Researcher: How does a small binder grip exposed hydrophobic side chains while accommodating the acidic groups beside them? That is the problem at this site on the head-tail adaptor protein of Aurantimonas coralicida.

The target sequence is: MTIDFAGLLDAPAYEIFGVEAVLTPVGRLPLTLDVLNHIVEVEEAGDSGVVVPTVRPAVDLQLADLAPAGFGREDLVKAEVTFGGVRYRVLATAPTSNARELRLILIEDA

The starting minibinder, 63 residues long, is: LSEEKKEKLKKEALKLIKEIEKEDPNAFKGKKTEKEKFNKLAEIFSKFKDVKFWYFYEGLKEL

Folding the sequences together gives this model.
């Protein structure tokens, strides 16, 4: 099969399933964009120093949506992300299955 | 999903079905209704491990 499903689905996925979020990097103006909300498993050090899997909220975004604001990937660490009436903080960025998107691993900022 | 989003999903799904049929004319053989074709497309997407495919899989089942 030679069909590039990922390439064909990028923009439609955000248009159909995306939620509107406000991304505010430290010291920068807020940017409104559509993100795909999901859950990821990440490895974190526990109390005993043993690395254990932890489930965290995550959002994926399209890198092209960052370009008007001039945000680079490094700007997003510790950024505030708000969607669904809930405030989050970016713990880390991660790659997705393609170079056109970026994953933000979140913690609820309650 | 809103009705507007369901209609957009339907349009995108039909477009993808045509792209798949272009590569494999027998991919949807025996599927006579849009619903049957959407169910087949959902099964194709269920095999991928990307969050976008999961969203499309769930959405197609709602149609």
């Amino acid at each position: 099969m030679t069909i590039d499903f990922a390439g064909l689905l990028d923009a439609p996925a955000y248009e159909i399933f995306g939620v509107e979020a406000v991304l505010t990097p430290v010291g920068r103006l807020p940017l409104t964009l559509d993100v795909l909300n999901h859950i990821v498993e990440v490895e974190e050090a526990g109390d005993s120093g043993v690395v254990v899997p932890t489930v965290r909220p995550a959002v994926d975004l399209q890198l092209a949506d960052l370009a008007p604001a001039g945000f680079g990937r490094e700007d997003l660490v510790k950024a505030e992300v708000t969607f669904g009436g809930v405030r989050y903080r970016v713990l880390a960025t991660a790659p997705t299955s393609n170079a056109r998107e970026l994953r933000l691993i979140l913690i609820e900022d309650a | 999903l809103s009705e507007e989003k369901k209609e957009k999903l339907k349009k995108e799904a039909l477009k993808l079905i045509k792209e798949i049929e272009k590569e494999d004319p027998n991919a949807f053989k025996g599927k006579k209704t849009e619903k049957e074709k959407f169910n087949k497309l959902a099964e194709i997407f269920s095999k991928f491990k990307d969050v976008k495919f999961w969203y499309f899989y769930e959405g197609l089942k709602e149609l």

Modeller: All structures and outcomes here are computed predictions, untested by experiment. The binder's first and third helices cover the target's hydrophobic stretch from Phe5 to Phe17. Binder Lys8 forms a salt bridge with target Glu15, and binder Lys52 with target Asp10 and Glu101.

Researcher: How does binding shift, if at all, with Ile20→Val?

Modeller: It isn't predicted to shift appreciably, so the starting design stays. Valine is one carbon smaller, but from this first-helix position it still reaches target Ile3 and Phe5.

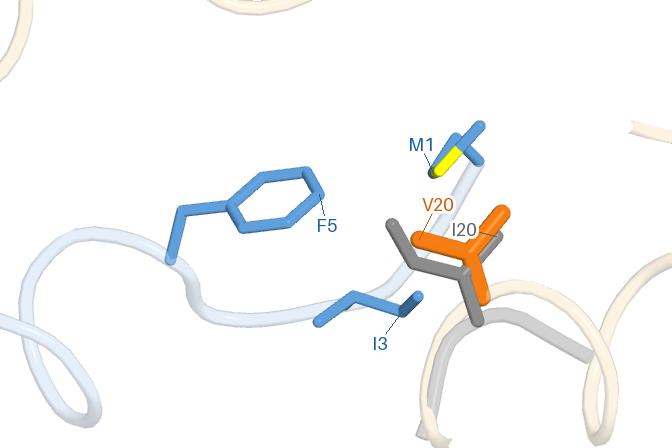
Ile20→Val near target Met1, Ile3 and Phe5, with the old side chain gray, the new one orange and target residues blue. Here and below, any dashes link polar atoms that lie close in one sampled model; some don't hold up in repeat predictions, and the text doesn't count them.

Researcher: Can Leu9→Met/Asp50→Ile out-bind the running best?

Modeller: No, it is predicted to fall short. Binder Leu9 rests against target Ile16 and Phe17, and the binder's loop residue Asp50 hydrogen-bonds to target Ser97, which an isoleucine side chain cannot do. The variant has no reliable placement, so its contacts are unknown.

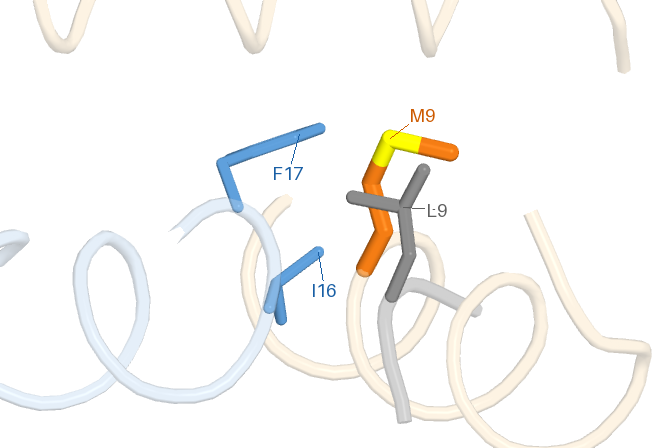
Leu9→Met beside target Ile16 and Phe17.

Researcher: Does Glu12→Thr/Asp50→Leu/Tyr55→Val improve binding, or is it a liability?

Modeller: It's a predicted liability. Binder Thr12 still meets target Pro12, but Leu50 touches target Ser97 without the hydrogen bond. In the binder's third helix, Val55 keeps target Phe17 while losing Leu36 and the bond to Asn37's backbone. Either lost bond could contribute.

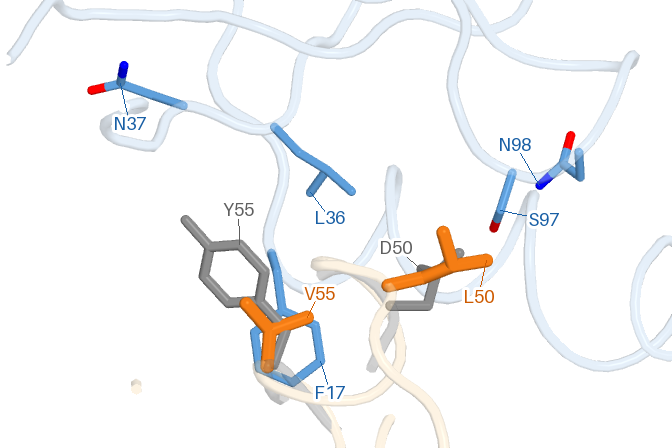
Tyr55→Val and Asp50→Leu with target Phe17, Leu36, Asn37 and Ser97.

Researcher: What does Phe53→Tyr do to complex formation?

Modeller: Complex formation is predicted to be favoured, and this becomes the running best. The third-helix ring gains a hydroxyl, stays against target Leu9 and leaves Phe5, as do binder Ile20, Phe45 and Phe48. Meanwhile, binder Glu19 reaches target Leu8, and binder Asp50 bonds to target Ser97's backbone. The benefit may come from this resettling of the interface.

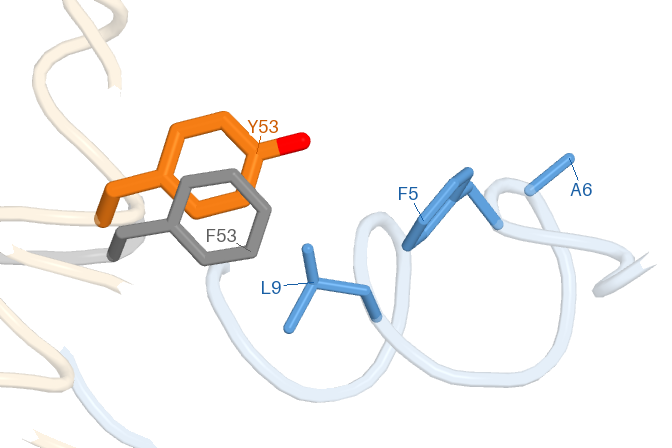
Phe53→Tyr near target Phe5, Ala6 and Leu9.

Researcher: Is Phe48→Gln worth it?

Modeller: Probably not; binding is predicted to fall. Neither side chain at this loop position holds the target steadily. The cost may be indirect, since binder Glu19 loses target Leu8 and binder Asp50 loses its bond to the target backbone.

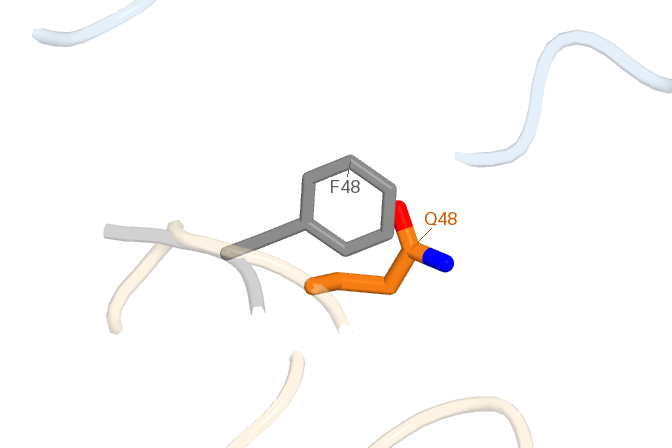
Phe48→Gln, with no target residue near enough to draw.

Researcher: Does binding shift with Lys8→Leu/Asp50→Arg/Phe56→Ile?

Modeller: It shifts sharply downward in the prediction. Binder Leu8 still touches target Glu15 and Ile16 but cannot form the salt bridge. Binder Ile56 retains target Leu9 while losing Ala13 and Phe17, which the larger ring reaches. A new salt bridge from binder Arg50 to target Glu101 apparently cannot compensate.

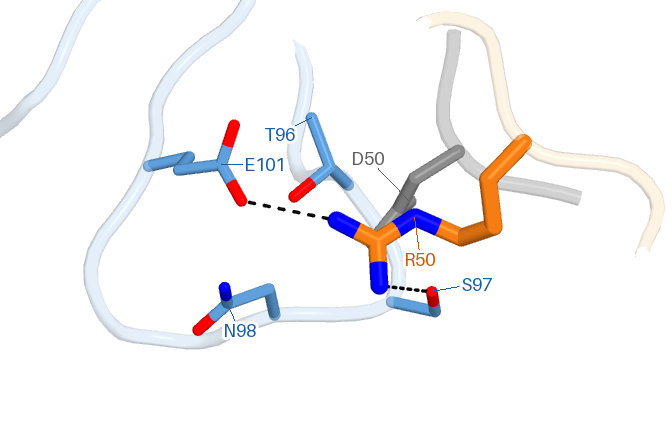
Asp50→Arg near target Ser97, Asn98 and Glu101.

Researcher: Can Ile20→Val out-bind the running best now that the binder carries Tyr53?

Modeller: No, its predicted binding falls short. Valine keeps target Ile3 and adds Phe5, but binder Asp50 loses hydrogen bonds to target Asn98 and the Ser97 backbone. A mutation that is neutral in one background can be costly in another.

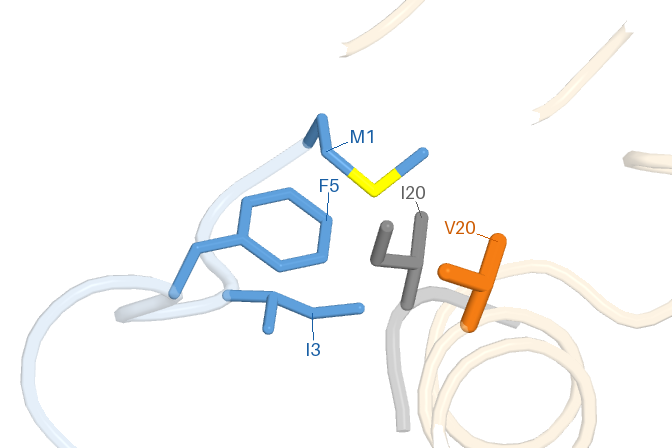
Ile20→Val beside target Met1, Ile3 and Phe5.

Researcher: Is Phe45→Ile/Asp50→Ser/Lys52→Leu an improvement or a liability?

Modeller: A liability, as modelled. Ile45 in the binder's second helix keeps target Leu9, and Ser50 hydrogen-bonds to target Ser97 and Glu101. Binder Leu52 preserves lysine's packing but loses the salt bridges to target Asp10 and Glu101. Leaving those acids beside a hydrocarbon is a plausible cost, though not isolated here.

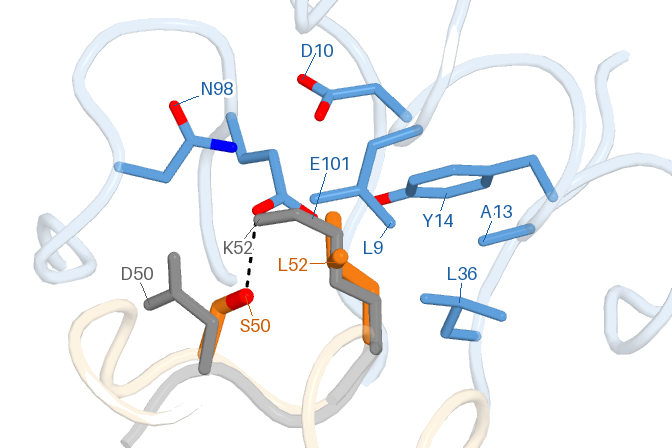
Lys52→Leu and Asp50→Ser near target Asp10, Asn98 and Glu101.

Researcher: What is the outlook for complex formation with Leu1→Phe?

Modeller: It is predicted to be disfavoured. Both side chains at the binder's N-terminus lie against target Ile16 and Phe17, so local contacts don't explain it. Farther away, binder Asp50 loses some of its hold on target Ser97 and Asn98.

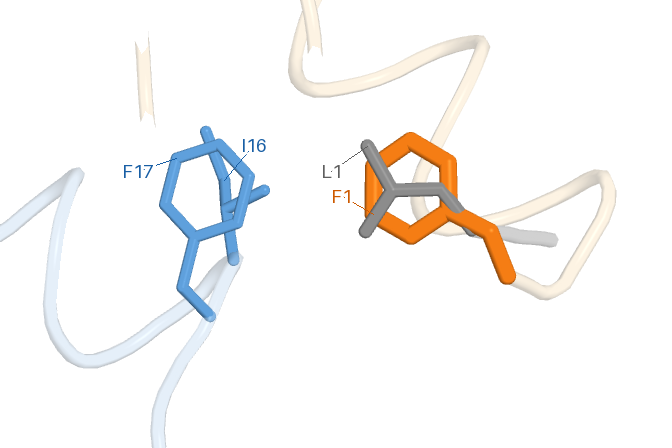
Leu1→Phe beside target Ile16 and Phe17.

Researcher: Would Leu9→Trp/Ile20→Val/Lys52→Val be worthwhile?

Modeller: Probably not; binding is predicted to fall steeply, and no dependable arrangement of the complex emerges. Tryptophan may crowd target Ile16 and Phe17, and binder Val52 cannot pair with target Asp10 and Glu101. The shortened side chain near target Ile3 may also contribute.

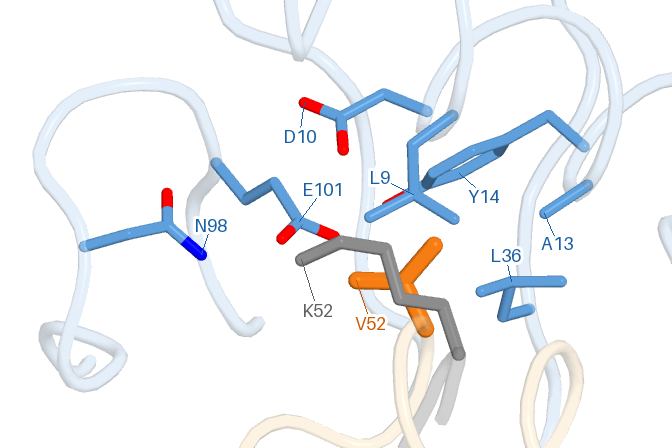
Lys52→Val near target Asp10, Ala13 and Glu101.

Researcher: Which way does binding move, if at all, with Lys15→Tyr?

Modeller: Downward, by prediction. Either residue at this first-helix position only grazes target Leu8. Elsewhere, contacts with target Phe5 return while some with Ile16 and Leu8 disappear, leaving no clear cause.

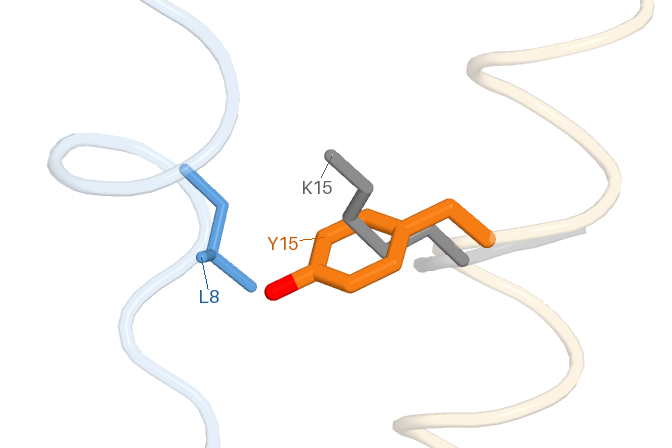
Lys15→Tyr beside target Leu8.

Researcher: Can Leu9→Met/Glu23→Leu/Gly59→Lys out-bind the running best?

Modeller: No, it is predicted to fall far short. Before mutation, binder Leu9 sits against target Ile16 and Phe17, Glu23 brushes target Thr2 and Ile3, and Gly59 skims target Phe17. Lysine may need more room than glycine leaves, but the variant's placement is too uncertain to tell.

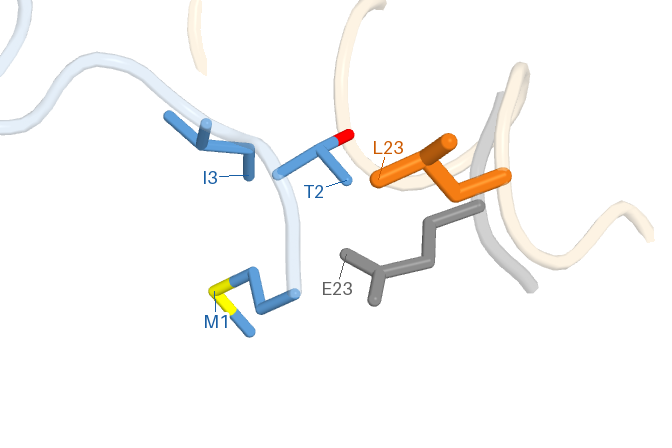
Glu23→Leu near target Met1, Thr2 and Ile3, with the variant overlaid on the earlier design's pose.

Researcher: Does Tyr55→Lys help binding or hurt it?

Modeller: Neither; it's predicted to be about neutral and isn't kept. Like tyrosine, lysine touches target Phe17 and Leu36 and hydrogen-bonds to Asn37's backbone. This suggests that reach and a hydrogen-bond donor matter more here than an aromatic ring.

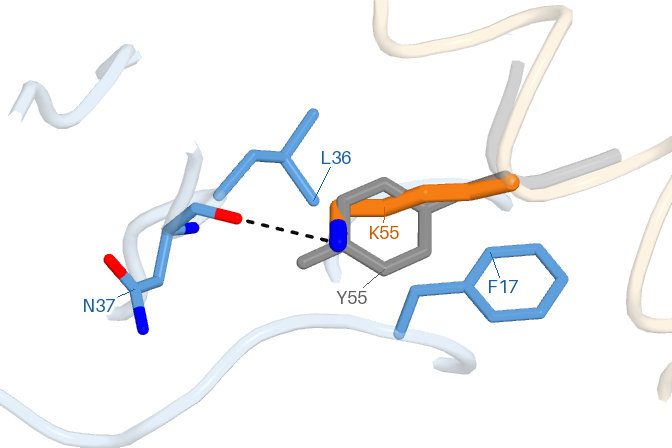
Tyr55→Lys with target Phe17, Leu36 and Asn37.

Researcher: How does Leu14→Phe/Leu16→Thr/Ile20→Val affect complex formation?

Modeller: It is predicted to be favoured, and all three first-helix mutations carry forward. Binder Thr16 meets target Phe5 and Leu8, whereas leucine meets target Leu9. Binder Val20 adds target Phe5 to Ile3, and binder Glu23 gains bonds to the backbone of target Thr2 and Ile3. Smaller side chains may let the target's N-terminus settle closer. Binder position 14 has no lasting contact either way, but no mutation can be credited alone.

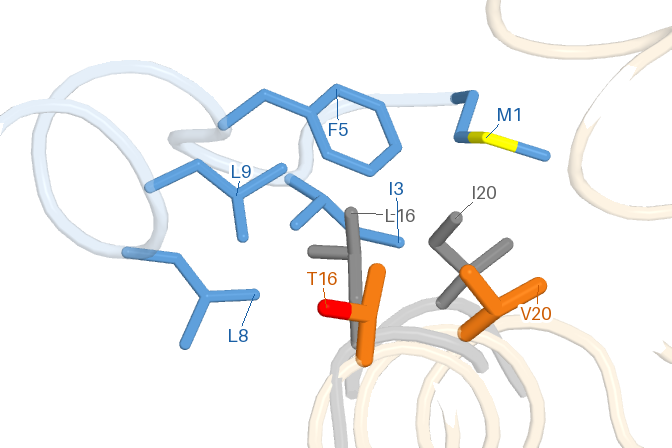
Leu16→Thr and Ile20→Val near target Ile3, Phe5, Leu8 and Leu9.

Researcher: What about Glu12→Gly/Val51→Ile/Lys52→Arg? Worth it?

Modeller: Probably not; a large drop in binding is predicted. Binder Glu12 normally touches target Pro12, Val51 touches target His38, and Lys52 pairs with the target's acids. Glycine may destabilize the first helix, and the larger replacements may fit poorly despite the retained positive charge. Without a trustworthy structure, these remain guesses.

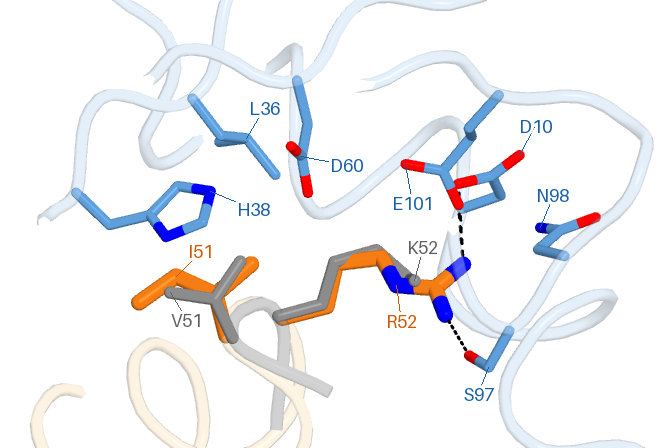
Lys52→Arg and Val51→Ile near target Asp10, His38 and Glu101.

Researcher: How does binding shift, if at all, with Val20→Ile/Tyr55→Arg?

Modeller: It is predicted to shift upward, giving a new running best. Binder Ile20 keeps target Ile3 and Phe5. Binder Arg55 loses target Leu36 but retains Phe17 and the bond to Asn37's backbone, as a long donor can. No new contact explains the gain, and the mutations' shares are unresolved.

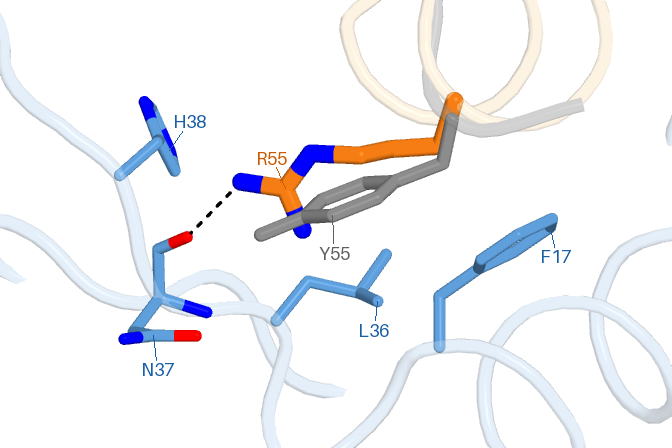
Tyr55→Arg with target Phe17, Leu36, Asn37 and His38.

Researcher: Can Lys10→Arg/Val51→Pro out-bind the running best?

Modeller: No, it is expected to bind less well. Binder position 10 has no stable target contact with either residue, and Pro51 touches target His38 as valine does. Proline might constrain the start of the third helix, but the contacts don't explain the decline.

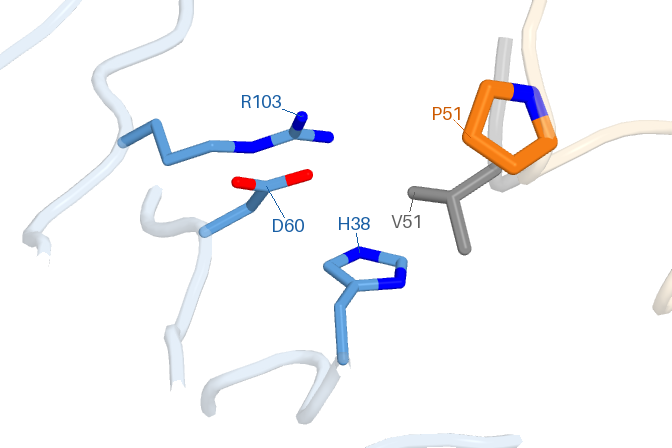
Val51→Pro near target His38, Asp60 and Arg103.

Researcher: Does Thr16→Leu/Tyr53→Phe improve binding, or is it a liability?

Modeller: It's a large predicted liability. In the running best, binder Tyr53 touches target Phe5 and hydrogen-bonds to Ala6's backbone. Phenylalanine touches target Phe5 and Leu9 but loses that bond. Binder Leu16 keeps target Leu8 and trades Phe5 for Leu9. Both changes may contribute, and added hydrophobicity alone doesn't seem to suit this patch.

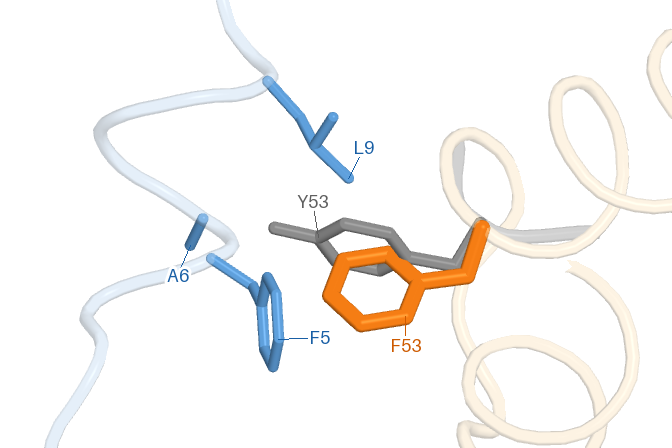
Tyr53→Phe near target Phe5, Ala6 and Leu9.

Researcher: Which design is best overall?

Modeller: The one carrying Leu14→Phe/Leu16→Thr/Phe53→Tyr/Tyr55→Arg, with isoleucine restored at position 20. It is predicted to bind far better than the start, with a confidently modelled interface.

Its sequence is: LSEEKKEKLKKEAFKTIKEIEKEDPNAFKGKKTEKEKFNKLAEIFSKFKDVKYWRFYEGLKEL

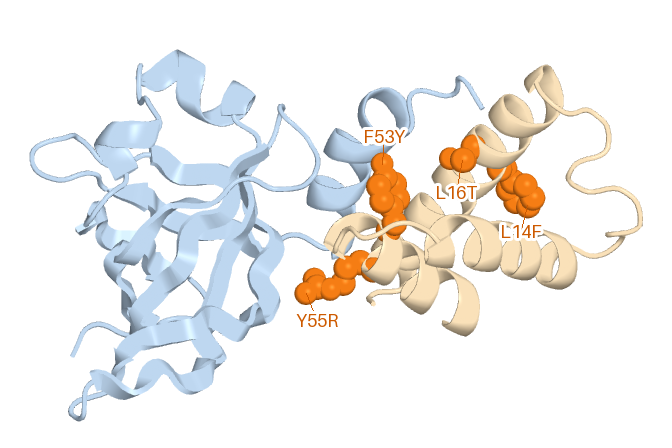
The final complex, with the target pale blue, the binder pale orange and side chains that differ from the start as orange spheres.

Researcher: What does this target want from a binder?

Modeller: The predictions favour hydrophobic coverage combined with hydrogen bonds to the target's backbone. Binder Leu1, Leu9 and Phe56 cover the patch around target Ile16 and Phe17, while binder Ile20, Phe45 and Phe48 surround target Phe5. Tyrosine is preferred over phenylalanine at binder position 53, where it helps on its own and, in the final design, bonds to target Ala6. The small Thr16 is favoured too, though only tested alongside other mutations. Binder position 55 seems to need a long donor for target Asn37, with arginine in the best design.

They also favour keeping binder Lys8 and Lys52 opposite the target's acids, and Asp50 beside target Ser97. Every variant replacing these or binder Leu9 fares worse, although always with other mutations present. On this evidence, avoid stripping those polar partners, shortening binder positions 55 and 56, replacing Phe48 with glutamine, or adding aromatic bulk at binder positions 1 and 15.